Q: The target is a phage integrase from Hyphomicrobiales, possibly just one domain of it. Residues are numbered sequentially along each chain, not by an antibody scheme.

Target: MENRHPMRSDDFSRYVVKHPASGIYRYYRRVPTVVAHLDKRAHVKKSLKTKDLKTALERAEQVHEAAENFWRALLAGNNNEHAFARY

Starting nanobody: QVQLQESGGGLVQAGGSLRLSCAASGNISSIAIMGWYRQAPGKERELVASITSGGITNYADSVKGRFTISRDNAKNTVYLQMNSLKPEDTAVYYCAALGYSNLFGDGSPNDFYDYWGQGTQVTVSS

A: The structures and binding effects here are all model predictions, so experiments might show something different.

Q: Do the binder swaps Leu103Gln and Asp106Leu improve recognition of the target?

A: No, predicted recognition worsens, and the starting design remains the parent. In CDR3, Leu103 rests against the target's Val63 and Ala66, while Asp106 only grazes target Lys49. The candidate has no reliable pose. Putting polar glutamine on a nonpolar patch may be costly, but the two swaps cannot be judged separately.

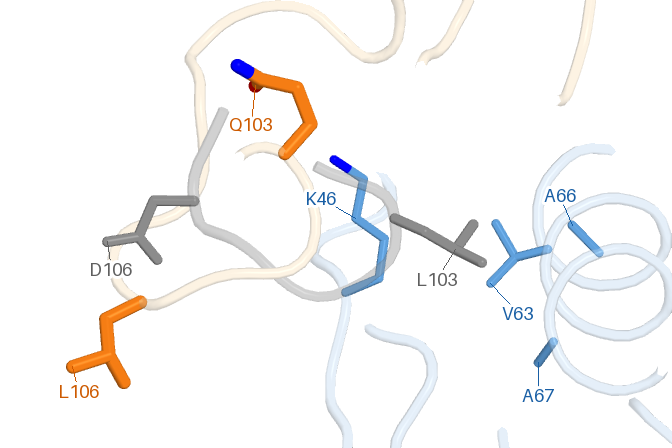
Leu103Gln and Asp106Leu on the parent's pose near target Lys46, Val63, Ala66 and Ala67, with old side chains gray, new ones orange and target residues blue. Dashes in these pictures mark polar contacts in a single prediction; some don't hold up in repeat predictions, and the text doesn't count them.

Q: Does a candidate with Gly54Tyr and Tyr100Glu outperform the parent?

A: No, predicted performance is on par, and neither swap is kept. CDR2's Gly54 scarcely reaches target Glu65 and Asn69, whereas tyrosine lies against Asn69 and Ala73. In CDR3, Tyr100 gives up packing on target Ala66, and glutamate just brushes Phe70. The pose shifts, and a gain in one loop may offset a loss in the other.

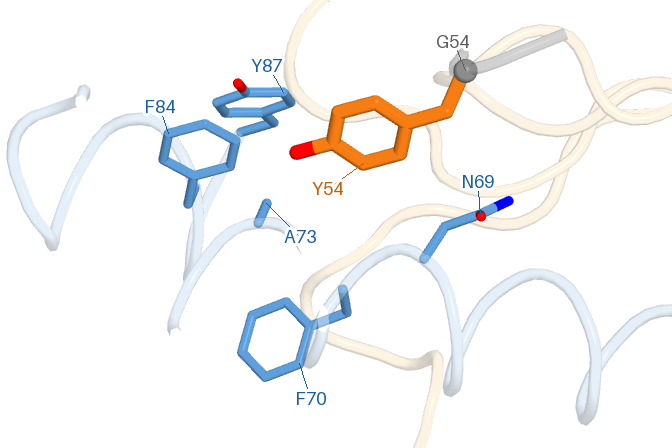
Gly54Tyr near target Asn69, Phe70 and Ala73, with the parent laid onto the new pose.

Q: Is Leu103Tyr an upgrade?

A: No, it is a large predicted downgrade. Leucine's fit against target Val63 and Ala66 gives way to an uncertain pose. Tyrosine is bulkier and carries a hydroxyl, so this result, like the glutamine candidate, suggests that the patch prefers a medium-sized, nonpolar side chain.

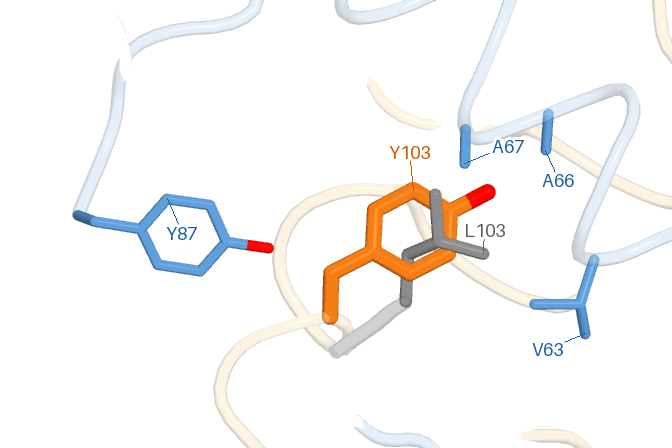
Leu103Tyr on the parent's pose, near target Val63, Ala66, Ala67 and Tyr87.

Q: Is Thr52Phe better, worse or the same as the parent for binding?

A: Worse, by prediction. Thr52 in CDR2 sits against target Gln62 and Glu65 and hydrogen-bonds to the latter. Phenylalanine keeps only the packing on Glu65. A small hydroxyl-bearing residue probably suits this polar stretch of helix better than a nonpolar ring.

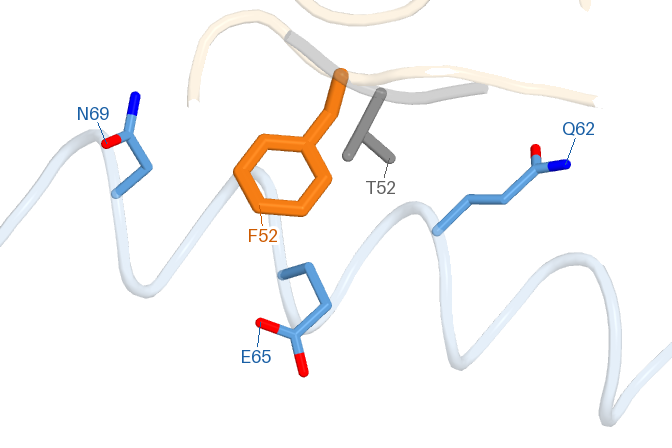
Thr52Phe beside target Gln62, Glu65 and Asn69.

Q: How does the Tyr113Glu candidate bind compared with the parent?

A: It is predicted to bind more weakly. Tyr113 in CDR3 makes only glancing contact with target Gln62, and the candidate cannot be placed with confidence. So slight a contact does not explain the loss.

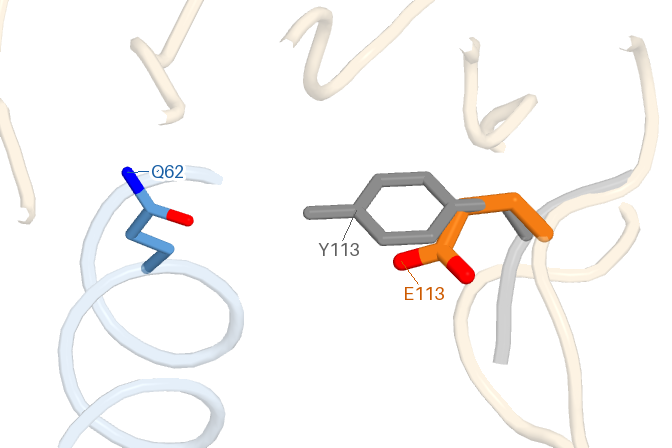
Tyr113Glu on the parent's pose, with target Gln62.

Q: Do Ser101Tyr and Phe104Tyr damage the interface?

A: Yes, modelled binding suffers. CDR3 position 101 has no lasting target contact either way. Phe104 nestles against target Arg41, Val44 and Ala67; in a shifted pose, Tyr104 leaves Ala67, hydrogen-bonds to Asp39 and Trp71, and also meets His43 and Phe70. Binder Leu103 and Phe112 gain backbone hydrogen bonds with target Lys45 and Lys46, respectively. Extra hydrogen bonds evidently do not guarantee a better design.

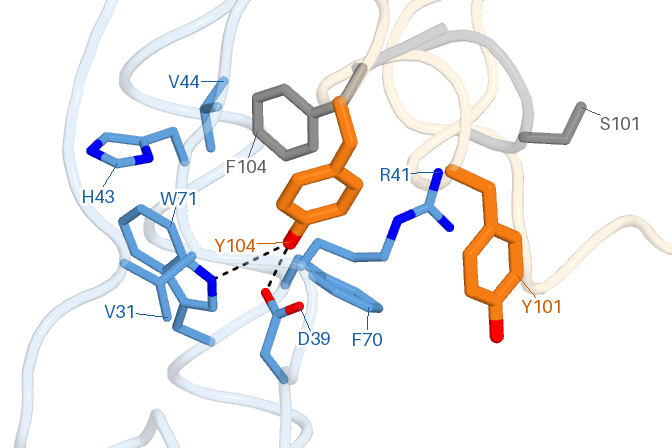
Phe104Tyr and Ser101Tyr, with target Asp39, Arg41, His43, Val44, Phe70 and Trp71.

Q: Does Pro109Gln confer improved recognition?

A: No, predicted recognition is essentially unaffected, and the parent stays. Either residue at this CDR3 position makes a backbone hydrogen bond with target Lys49, which may be why the side chain matters little. The neighbouring binder Ser108 loses its own bond to that lysine without apparent cost.

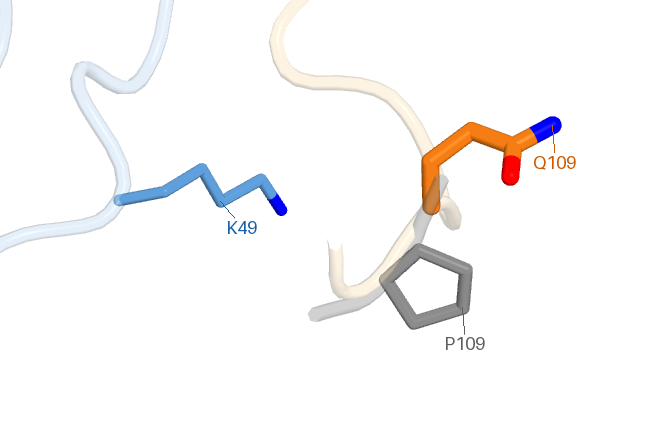
Pro109Gln beside target Lys49.

Q: Is it fair to say that Gly105Ser outperforms the parent?

A: Yes, it does in the predictions, and it becomes the parent. Gly105 in CDR3 only skims target Lys45 and Lys46. Ser105 makes a backbone hydrogen bond with Lys46, and binder Asp106 gains a hydrogen bond to the backbone of target Ser47. Serine is less flexible than glycine and may steady the loop along this strand.

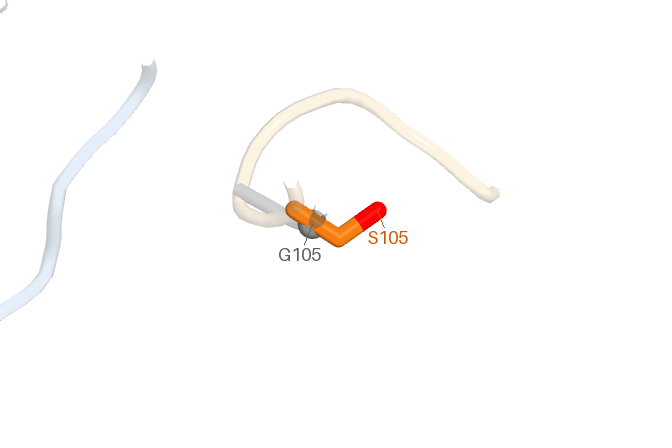
Gly105Ser, with no target residue close enough to be drawn.

Q: Is Leu98Glu with Phe104Tyr an upgrade?

A: No, a large computed downgrade. In CDR3, Leu98's packing against target Lys46 becomes a salt bridge. Tyr104 again hydrogen-bonds to target Asp39 and leaves Ala67. The pose shifts, and binder Ile33 loses its packing on target Gln62 and Val63, as does binder Thr52 on target Glu65. Both Tyr104 candidates move and fare worse, hinting that the hydroxyl favors a poorer placement, though neither isolates it.

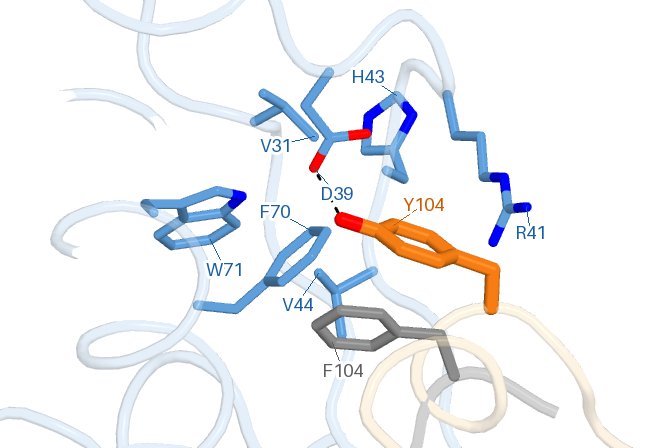
Phe104Tyr among target Asp39, Arg41, His43, Val44, Phe70 and Trp71.

Q: Is the candidate with Gly54Thr and Tyr100Pro better, worse or the same?

A: Worse, as modelled. Thr54 gains a hydrogen bond to target Glu65, which glycine hardly reaches, but binder Thr52 loses its bond to that same residue. Binder Ser53 gains one to target Asn69. Tyr100 lies against target Ala66 and Phe84, while proline meets Phe70 instead. Losing the ring or constraining CDR3 could be responsible, as could the rearranged bonding in CDR2.

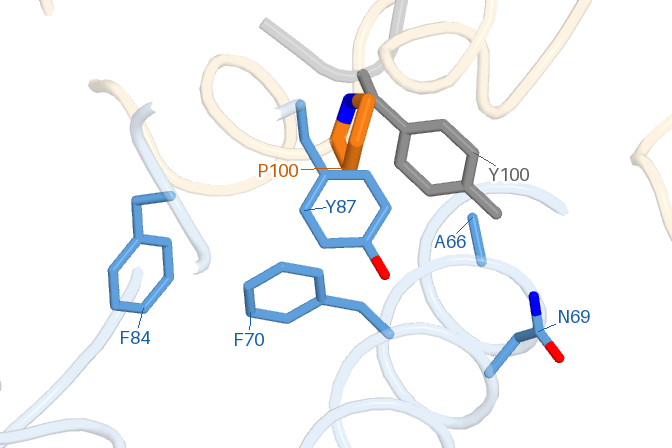
Tyr100Pro near target Ala66, Asn69, Phe70 and Phe84.

Q: Describe how a candidate with Gly99Arg and Phe112Asp binds compared with the parent.

A: It is predicted to bind more tightly, and both CDR3 swaps carry forward. Position 99 has no stable target contact before or after. Phe112 lies among target Lys46, Leu48, Lys49, Arg59 and Val63, a largely positive neighbourhood, and aspartate forms salt bridges with both lysines. Charge matching plausibly helps, although Arg99 may contribute indirectly.

Elsewhere, binder Gly54 gains a backbone hydrogen bond to target Glu65, binder Asn58 meets target Gln62, and framework Lys64 pairs with target Glu58. Binder Ile33 and Thr52 lose some packing.

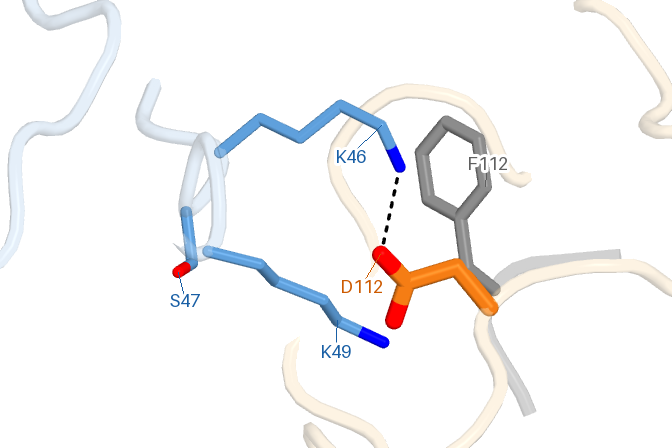
Phe112Asp near target Lys46, Ser47 and Lys49, with the parent laid onto the new pose.

Q: Does Ser50Leu damage the interface?

A: Yes, predicted binding suffers badly. Ser50 in CDR2 holds target Gln62 through two hydrogen bonds, one involving backbone. With leucine, no dependable pose emerges. It lacks the hydroxyl and probably crowds a spot suited to a small polar residue.

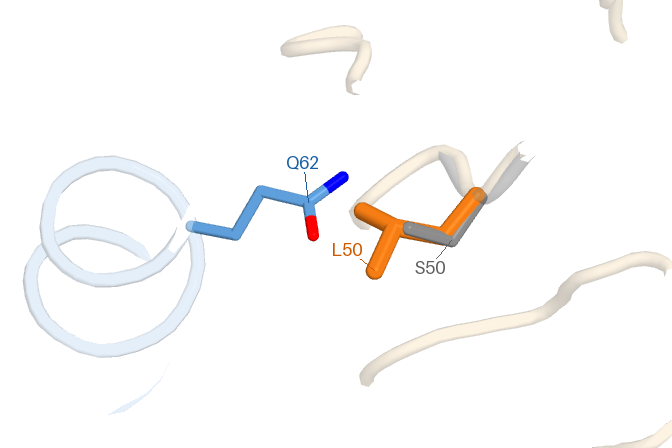
Ser50Leu on the parent's pose, beside target Gln62.

Q: Does Ser30Pro improve recognition?

A: No, computed recognition is about the same, so serine stays. Ser30 in CDR1 has no persistent contact, while proline leans on target Phe84. That gain may be cancelled elsewhere: binder Gly54 loses its bond to target Glu65, and target Lys46 loses both its packing with binder Leu103 and its salt bridge with binder Asp112.

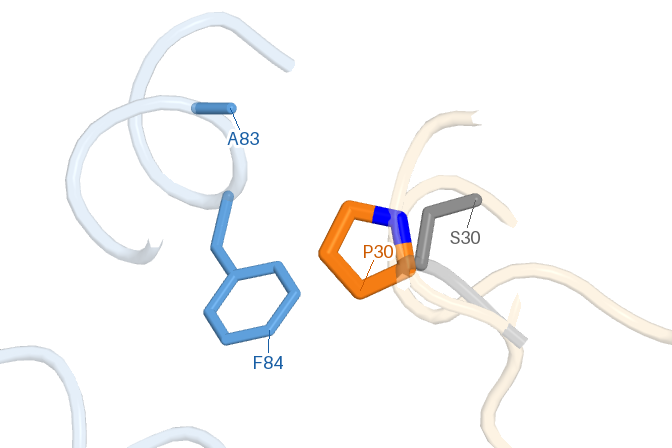
Ser30Pro near target Ala83 and Phe84.

Q: Does Ser101Tyr with Phe104Met outperform the parent?

A: No, it is predicted to underperform by a wide margin. In this parent, Phe104 sits between the target's strands and helix, touching Tyr27, Val44, Lys45, Lys46, Val63 and Ala67. Methionine keeps Val44 and Ala67, adding Phe70 and a backbone hydrogen bond with Arg41. Binder position 101 goes from grazing target Tyr87 to resting on Ala85, and binder Leu103 loses target Ala67. A flexible chain may fill the site less well than a flat ring, but Met104 is not tested alone.

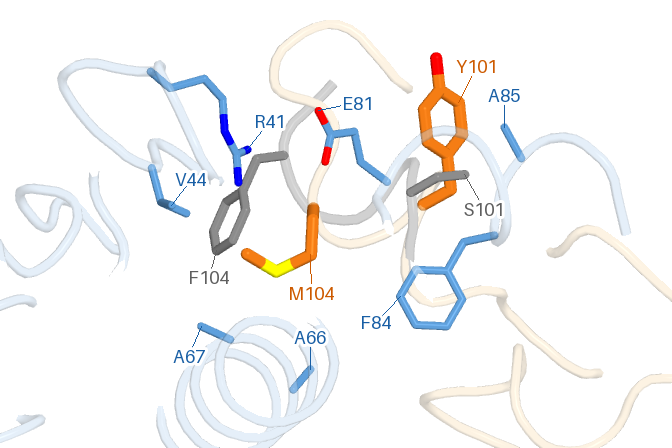
Phe104Met and Ser101Tyr, with target Arg41, Val44, Ala67, Phe84 and Ala85.

Q: Is Asn58Ser an upgrade?

A: Yes, a predicted upgrade, and it becomes the parent. Asn58 in CDR2 rests on target Gln62, whereas serine sits against target Glu58 and hydrogen-bonds to it. The shorter side chain seems to place its donor well for that carboxylate. Binder Thr52 and Leu103 regain packing on target Glu65 and Val63, respectively. The gain comes despite binder Asp112 losing its bridge to target Lys49, and framework Asp61 approaching the like-charged target Asp52.

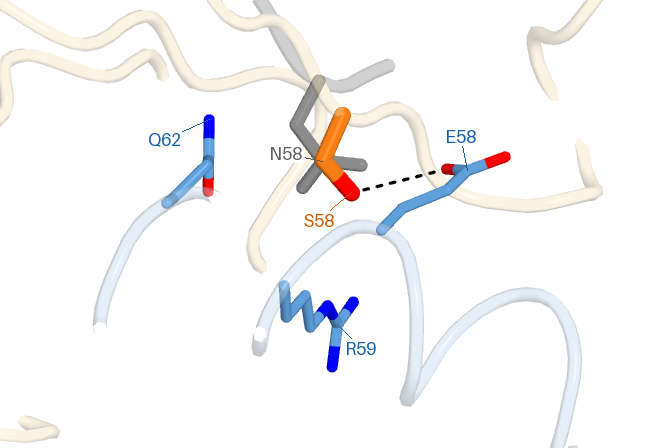
Asn58Ser beside target Glu58, Arg59 and Gln62.

Q: Is Ser58Asn with Tyr100Glu better, worse or the same?

A: Worse, according to the predictions. Asn58 returns to target Gln62, giving up the bond to Glu58. Tyr100 spreads across target Ala66, Asn69, Phe70 and Phe84, of which glutamate keeps only Phe70. Binder Asp112 also switches from target Lys46 to Lys49. Undoing a helpful swap probably accounts for some of the decline, so glutamate's share is unclear.

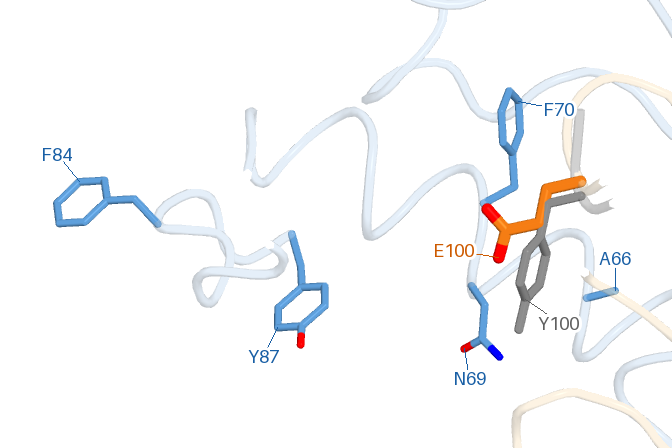
Tyr100Glu near target Ala66, Asn69, Phe70 and Phe84.

Q: How does a candidate with Ile56Leu and Asp112Tyr bind compared with the parent?

A: It is expected to bind far more weakly, and neither swap is kept. In CDR2, Leu56 retains isoleucine's packing on target Glu61 and Glu65 and the backbone bond with Gln62, but no longer packs against Gln62. Tyr112 trades the salt bridge with target Lys46 for packing on Lys46, Leu48, Lys49 and Arg59. The pose shifts, and binder Gly54 and Ser58 lose their hydrogen bonds to the target helix. This fits a preference for an acid over a ring at binder position 112, without isolating it.

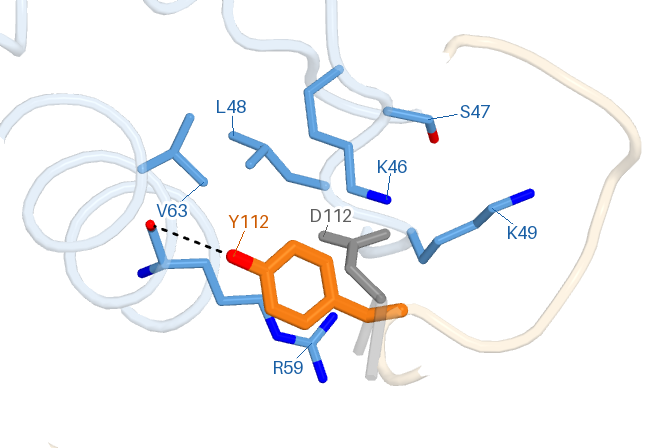
Asp112Tyr near target Lys46, Leu48, Lys49 and Arg59, with the parent laid onto the new pose.

Q: Which design comes out best overall?

A: The one carrying Asn58Ser, Gly99Arg, Gly105Ser and Phe112Asp. It is predicted to be far better than the starting design, with moderate confidence in its modelled interface.

Final sequence: QVQLQESGGGLVQAGGSLRLSCAASGNISSIAIMGWYRQAPGKERELVASITSGGITSYADSVKGRFTISRDNAKNTVYLQMNSLKPEDTAVYYCAALRYSNLFSDGSPNDDYDYWGQGTQVTVSS

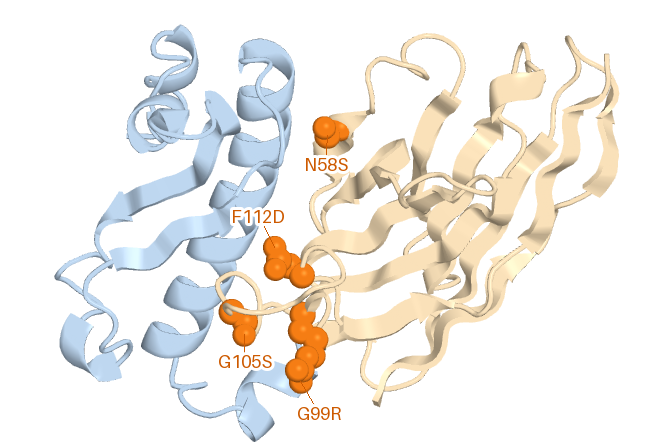
The whole final complex, with the target pale blue, the binder pale orange and the side chains that differ from the start as orange spheres.

Q: What does this target want from a binder?

A: The predictions favor small hydrogen-bonding residues in CDR2, facing the polar side of the target helix. Binder Ser50, Thr52 and Ser58 bond to target Gln62, Glu65 and Glu58, respectively. Binder Ile56 packs alongside them, Gly54 adds a backbone bond, and framework Lys64 supplies a positive partner for target Glu58.

In CDR3, they favor nonpolar packing of a particular shape: leucine at 103 against target Val63, Ala66 and Ala67, and phenylalanine at 104 between the strands and helix. Binder Tyr100 covers the patch around target Phe70 and Phe84, though the evidence that it is needed is weaker. Serine is preferred to glycine at binder position 105, perhaps for loop shape. Aspartate at 112 suits target Lys46, although its benefit appears only together with binder Arg99.

The predictions argue against bulky nonpolar residues at binder positions 50 and 52, tyrosine at 103 and glutamate at 113, and every candidate that replaces Phe104 fares worse. They also favor judging a new hydrogen bond or salt bridge by what happens to the rest of the interface, since several candidates gain one and still decline.